The target is an MmpS family membrane protein from Saccharopolyspora.

Target sequence: MKRALVLAVPALTLIGLTACSHPPEQTAYEVTLEVSGPAGETGTVQKSTSDSQNQDPEPISVPHHDKWAPMGGAAKFVVTPGSPGSALTCTVLVEGDERVTETGKPGQPVTCALTIDGPA

Starting minibinder sequence: NLKRIYVLSEAEKAEVRRVIEELLQKYLAARDEKTARKYRMKIAQKVLQTVLEIYGPGGIPLFQDFAKQLFKLADDPGRAAAFVREFVEWLLAN

Folding the sequences together gives this model.
């Protein structure tokens, strides 16, 4: 079985060394997704990151907060309100820095999209 | 099923432990959230590298479980350190 092609041969020599950078697709970033709006509103969120694409939407209640360690690369978080009068806002932080915030129209999905990378 | 694609030598295991312990000391010494996050993510990255070495991309879900638990322990650095040490020993034993 082949390893990640970035460092096929010398990967073993780098286990104890911390000086080499990794491509974003092999780097974990602390990502926080926040969904805000009228308290107690419901909706769904669909997360897509380079290492976990096209997941089923999951139900949420507002306010919503999730923190995890996706790999770098293209990411998209689609938030769909559960009621036609609700306008929800998504906010994404990478390594503690706000990278994108978007507010949807009432009843409409809102998308926070970004490239997760190291310029945090 | 999680399949091992590489078996670390004892020297390689010792180096992983040394690096993790060095990072844990800096994490435990952190005096603000920014510094704590920096070393928490360096720990996470070293664990990811080790998981990818042992299991390849099939280990990414295992890493994600580790990272979620580590983030849950952000308010208790001593328990976070104990968790990391326990996880690393399990990882290197398997």
């Amino acid at each position: 079985m082949k390893r990640a092609l970035v460092l096929a041969v010398p990967a073993l020599t780098l286990i104890g060394l911390t000086a080499c950078s990794h491509p974003p697709e092999q780097t974990a970033y602390e990502v926080t997704l926040e969904v805000s709006g009228p308290a107690g509103e419901t909706g769904t969120v669909q997360k897509s990151t380079s290492d976990s694409q096209n997941q089923d939407p999951e139900p949420i209640s507002v306010p919503h907060h999730d923190k995890w360690a996706p790999m770098g690369g293209a990411a998209k978080f689609v938030v769909t309100p559960g009621s036609p009068g609700s306008a929800l806002t998504c906010t994404v932080l990478v390594e503690g820095d706000e990278r994108v915030t978007e507010t949807g129209k009432p009843g409409q999905p809102v998308t926070c999209a970004l490239t997760i990378d190291g310029p945090a | 099923n999680l399949k091992r694609i590489y078996v670390l030598s004892e020297a390689e295991k010792a180096e992983v432990r040394r690096v993790i312990e060095e990072l844990l000391q800096k994490y435990l010494a952190a005096r603000d959230e920014k510094t704590a996050r920096k070393y928490r993510m360096k720990i996470a990255q070293k664990v990811l590298q080790t998981v990818l070495e042992i299991y390849g991309p099939g280990g990414i879900p295992l890493f994600q479980d580790f990272a979620k638990q580590l983030f849950k322990l952000a308010d208790d650095p001593g328990r976070a350190a104990a968790f990391v040490r326990e996880f690393v020993e399990w990882l290197l034993a398997n």

Plausible as they may be, the structures and binding effects described here are computed, not measured.

Problem: What does lysine in place of Arg37, in the binder's second helix, do to the starting design?

Solution: The predicted effect is strongly negative. Arg37 rests against the target's Glu30 and Glu95 and forms a salt bridge with Glu30, whereas the lysine variant cannot be placed reliably on the target. Lysine keeps the positive charge, so arginine's longer reach and flat, hydrogen-bonding tip probably matter too.

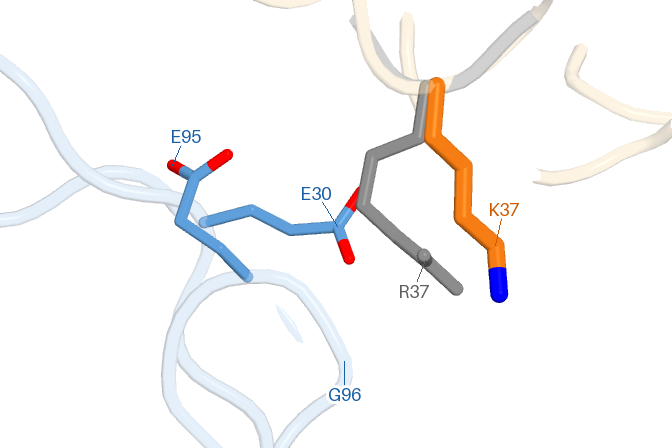
Lysine (orange) in place of Arg37 (gray), overlaid on the earlier pose, with target residues Glu30, Glu95 and Gly96 in blue. Here and below, any dashes link polar atoms that lie close in one sampled model; a bond that most other predictions lack is treated as absent in the text.

Problem: How does glutamate in place of Gln45, further along the same helix, fare?

Solution: It is predicted to diminish binding sharply. Gln45 touches the target's Thr27 and hydrogen-bonds to the backbone of Gln26 and Ala28. With glutamate, no dependable binding arrangement emerges. Though similar in shape, glutamate cannot donate a hydrogen bond to a backbone carbonyl, which may explain the loss.

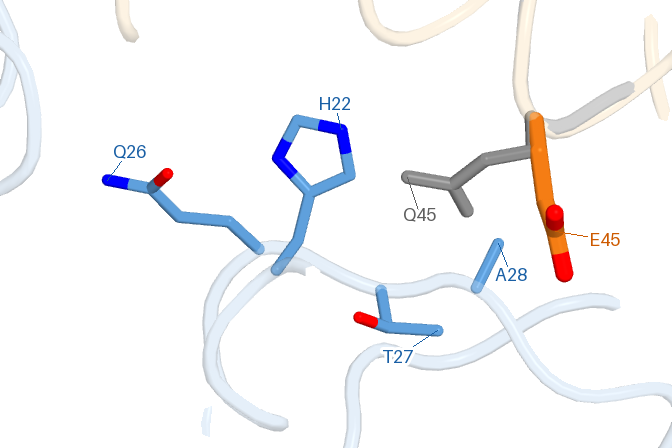
Glutamate in place of Gln45, overlaid on the earlier pose beside target residues His22, Gln26, Thr27 and Ala28.

Problem: What about valine in place of Gln64, in the binder's third helix?

Solution: This variant is far less likely to bind, by the model. Gln64 hydrogen-bonds to the target's Asp51 and the backbone of Ala69, while the variant's position is uncertain. Valine's short, nonpolar side chain can make neither bond, a likely source of the damage.

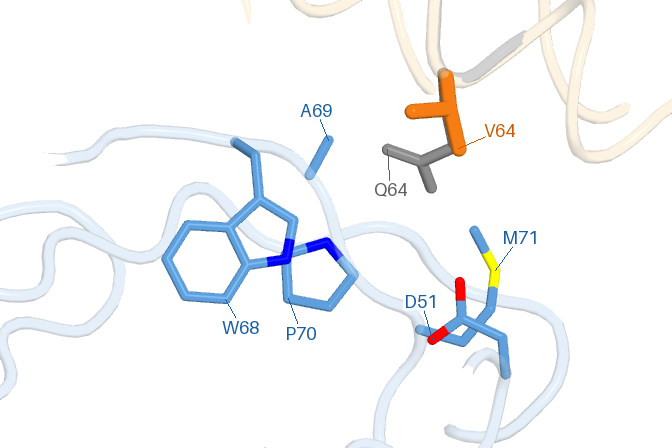
Valine in place of Gln64, overlaid on the earlier pose near target residues Asp51, Trp68 and Ala69.

Problem: What happens with threonine in place of the binder's Arg37?

Solution: The mutation is computed to be highly unfavorable, and the starting design remains the running best. Arginine's contacts with the target's Glu30 and Glu95 give way to a complex the model cannot settle. Threonine is short and neutral, so it presumably lacks both the reach and the charge for this acidic patch.

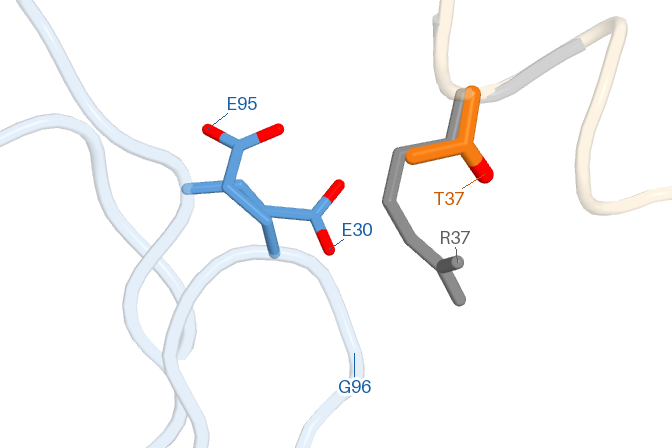
Threonine in place of Arg37, overlaid on the earlier pose with target residues Glu30, Glu95 and Gly96.

Problem: How does the binder respond to asparagine in place of Gln49, in its second helix?

Solution: The mutation is predicted to boost binding, and this variant becomes the running best. Gln49 hydrogen-bonds to the target's His22, whereas asparagine, one carbon shorter, only grazes Gln26. The binder also shifts on the target. So faint a contact hardly explains the gain, which may come from the new seating as a whole.

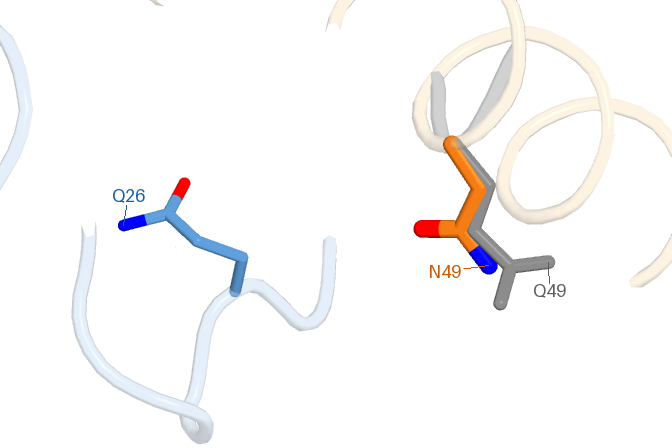
Asparagine in place of Gln49 near the target's Gln26, with the old binder overlaid on the new pose.

Problem: With Asn49 carried forward, what does tyrosine in place of the binder's Met41 do?

Solution: It is predicted to destabilize the complex severely. Met41, in the second helix, lies against the target's Ala28, Tyr29 and Glu30, and the tyrosine variant finds no convincing fit. Flexible methionine can probably follow this surface in a way that a bulky, rigid ring cannot.

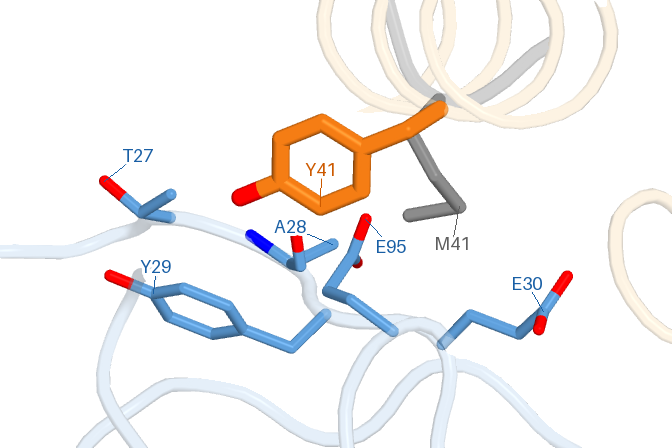
Tyrosine in place of Met41, overlaid on the earlier pose against target residues Ala28, Tyr29 and Glu30.

Problem: What follows from glutamate in place of Phe71, in the binder's third helix?

Solution: The predicted effect is large and negative. Phe71 nestles among the target's Glu30, Lys67, Trp68 and Ala69, but the variant has no trustworthy placement. Glutamate removes a broad nonpolar face and would bring a negative charge near Glu30, and either could be responsible.

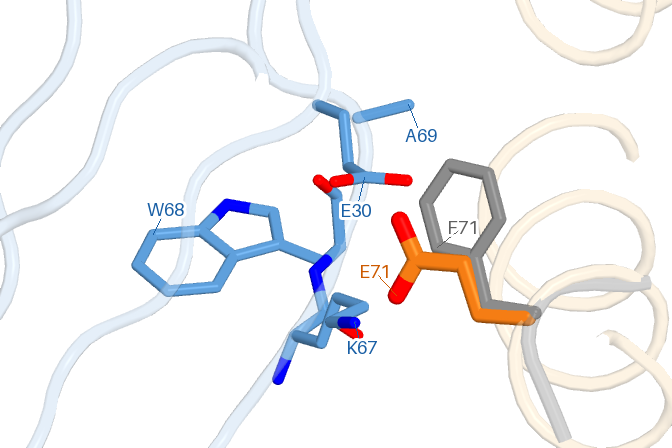
Glutamate in place of Phe71, overlaid on the earlier pose among target residues Glu30, Lys67, Trp68 and Ala69.

Problem: What is the effect of histidine in place of Ile5, in a loop near the binder's N-terminus?

Solution: Predicted binding is essentially unchanged, so the running best keeps isoleucine. Neither side chain makes lasting contact with the target, which probably explains why a more polar residue matters so little here.

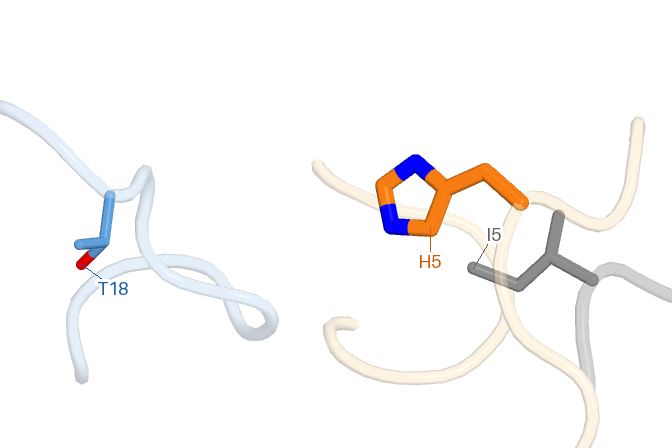
Histidine in place of Ile5, shown with the target's Thr18.

Problem: How does leucine in place of Phe63, in the binder's third helix, compare with the running best?

Solution: By the model, the variant is much less likely to bind. Phe63 presses against the target's Ala28, Ala69 and Met71, while with leucine the docking becomes unreliable. Leucine is also hydrophobic, which suggests that this nonpolar patch needs the size or flatness of the ring.

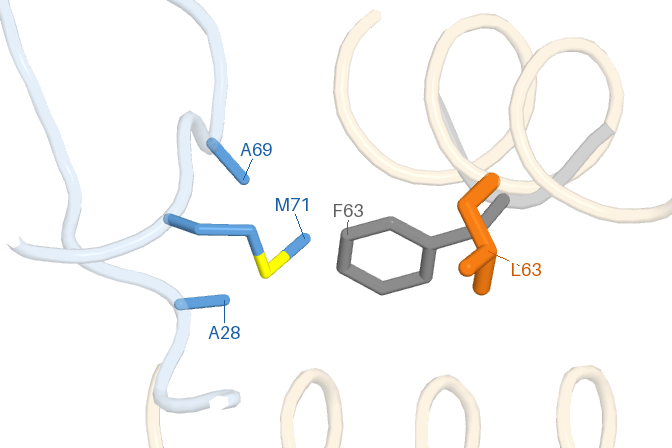
Leucine in place of Phe63, overlaid on the earlier pose with target residues Ala28, Ala69 and Met71.

Problem: And phenylalanine in place of Lys68, on the same binder helix?

Solution: This mutation is computed to be unfavorable, though less drastically, and is not kept. Lys68 leans on the target's Trp68, whereas phenylalanine holds no steady contact. Lysine's long, flexible chain may reach the tryptophan where a stiff ring cannot. Two nearby aromatic residues do not necessarily stack.

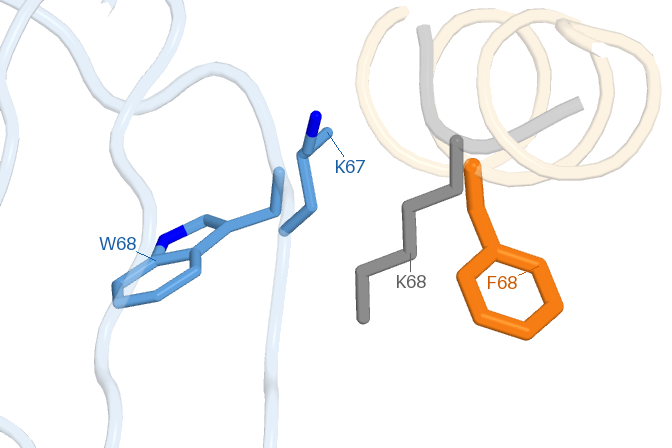
Phenylalanine in place of Lys68, beside target residues Lys67 and Trp68.

Problem: What does tyrosine in place of the binder's Ile5 do?

Solution: The predicted effect is about neutral, and isoleucine stays. Like isoleucine and histidine, tyrosine forms no persistent contact with the target, so this loop position appears to contribute little to the interface.

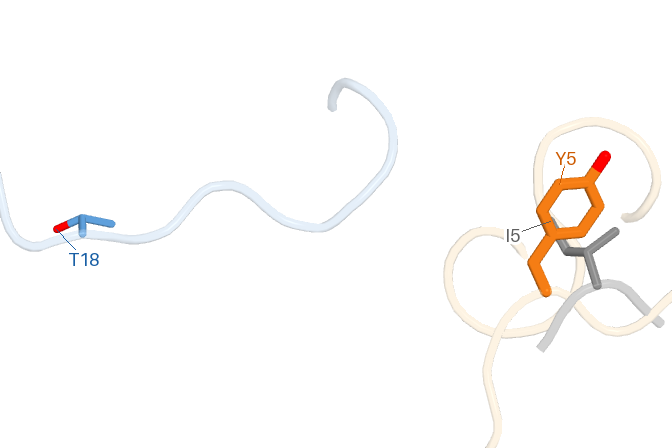
Tyrosine in place of Ile5, shown with the target's Thr18.

Problem: How does tryptophan in place of the binder's Gln64 fare?

Solution: It is predicted to diminish binding greatly. In the running best, Gln64 no longer bonds to the target's Asp51 but retains its hydrogen bond to the Ala69 backbone. Tryptophan leaves the binding geometry unresolved. Since small valine and large tryptophan both fail, the site seems to call for a slender, polar side chain that reaches the backbone.

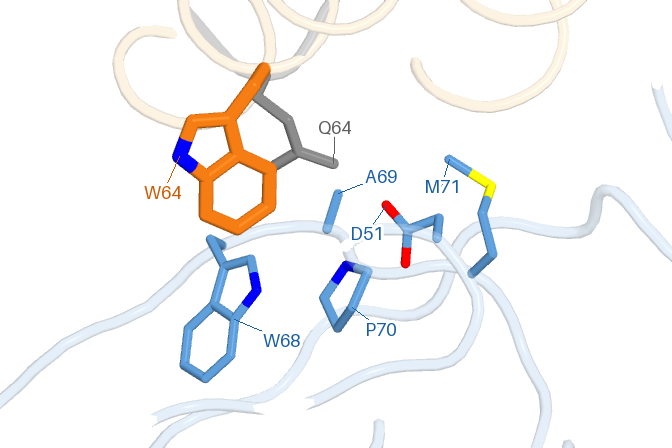
Tryptophan in place of Gln64, overlaid on the earlier pose near target residues Asp51, Trp68 and Ala69.

Problem: What happens with histidine in place of the binder's Met41?

Solution: The result is computed to be very unfavorable. Methionine's fit against the target's Ala28, Tyr29 and Glu30 is replaced by no credible arrangement. Histidine is smaller than tyrosine but also fails, so the trouble may lie in the rigidity or polarity of these rings as much as their bulk.

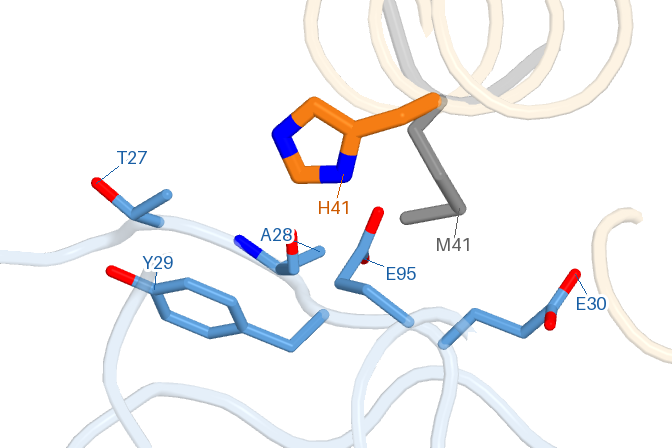
Histidine in place of Met41, overlaid on the earlier pose against target residues Ala28, Tyr29 and Glu30.

Problem: What about lysine in place of Arg40, in the binder's second helix?

Solution: The mutation is predicted to destabilize the complex heavily. Arg40 joins Arg37 in forming salt bridges to the target's Glu30, and with lysine the model is unsure where the binder sits. As at position 37, charge alone seems insufficient, perhaps because arginine can meet a carboxylate with several hydrogen-bond donors.

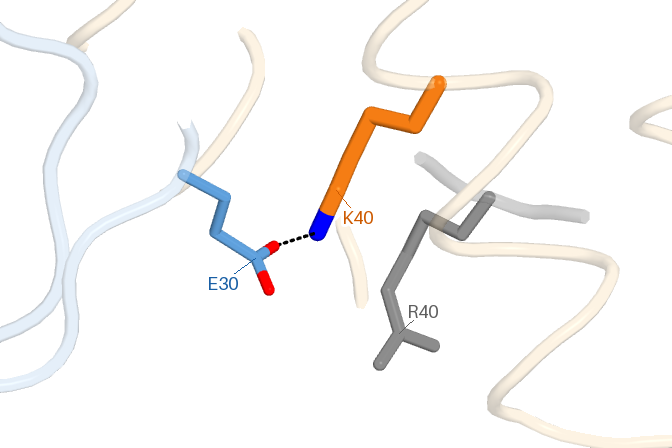
Lysine in place of Arg40, shown with the target's Glu30.

Problem: What comes of arginine in place of Glu53, also in the second helix?

Solution: The predicted effect is positive, and Arg53 joins Asn49 in the running best. Glu53 forms a salt bridge with the target's Arg3 in the starting design, but that is already gone in the Asn49 variant. Neither glutamate nor arginine has a stable partner in this comparison, so direct contacts do not explain the gain. Reversing the charge may suit the generally acidic binding site.

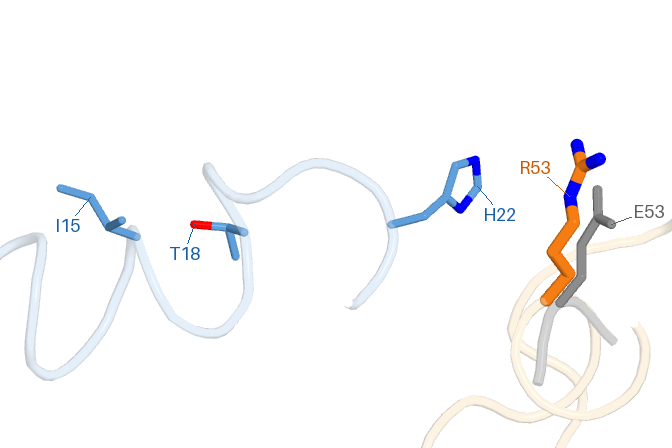
Arginine in place of Glu53, with target residues Ile15, Thr18 and His22.

Problem: With Asn49 and Arg53 carried forward, what does asparagine in place of the binder's Gln45 do?

Solution: It is predicted to stabilize the complex and is kept. Gln45 hydrogen-bonds to the target's backbone at Gln26 and Ala28. Asn45 retains the Ala28 bond and tucks against Thr27 and Ala28. Meanwhile, the binder's Asn49 takes up a bond to the Gln26 backbone, and its Gln64 settles against the target's Ala69. Unlike glutamate, asparagine preserves the neutral amide, and its shorter length may allow a closer fit.

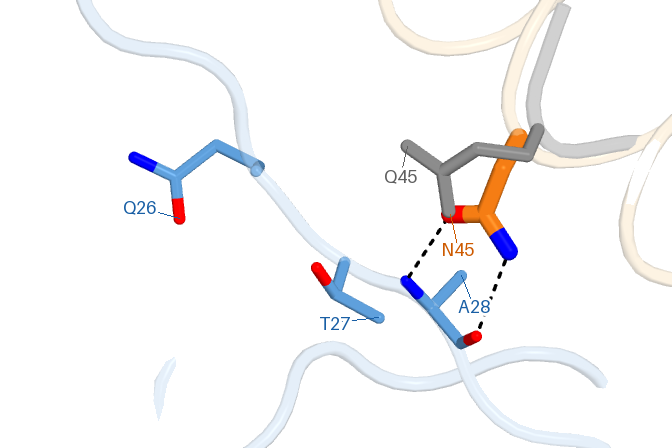
Asparagine in place of Gln45, beside target residues Gln26, Thr27 and Ala28.

The best design overall combines Asn45, Asn49 and Arg53. By the model, it is far more likely to bind than the starting design, and its interface is predicted with confidence.

Final sequence: NLKRIYVLSEAEKAEVRRVIEELLQKYLAARDEKTARKYRMKIANKVLNTVLRIYGPGGIPLFQDFAKQLFKLADDPGRAAAFVREFVEWLLAN

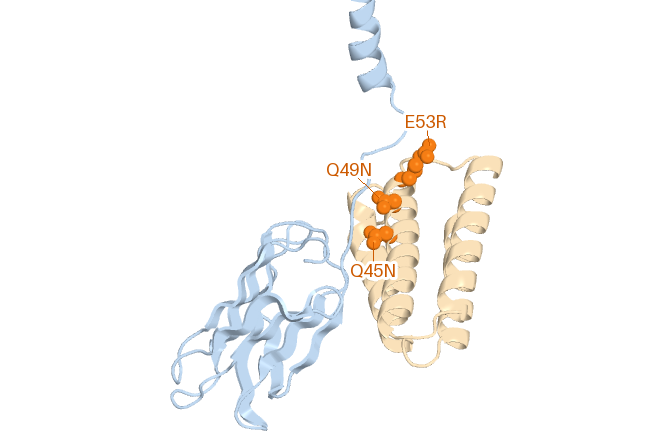
The whole final complex, with the target in pale blue, the binder in pale orange and the mutated side chains Asn45, Asn49 and Arg53 as orange spheres.

Against this target, the predictions favor arginine at binder positions 37 and 40, both paired with the target's Glu30, with Arg37 also reaching Glu95. For packing, they favor flexible methionine at 41 against the target's Tyr29 and Glu30, phenylalanine at 63 on Ala28, Ala69 and Met71, and phenylalanine at 71 beside Lys67 and Trp68. Lysine at binder position 68 adds contact with that tryptophan.

The target's exposed backbone appears to suit neutral amides of particular lengths: asparagine at 45 for Ala28, asparagine at 49 for Gln26, and glutamine at 64 for Ala69. Arginine is preferred to glutamate at 53 and hydrogen-bonds to the target's His22 in the final model, while position 5 tolerates both replacements tried.

The predictions argue against glutamate at 45 or 71, aromatic rings at 41, 64 or 68, and short, branched side chains at 37 or 64. They also warn against mutations that look conservative: lysine in place of Arg37 or Arg40, and leucine in place of Phe63.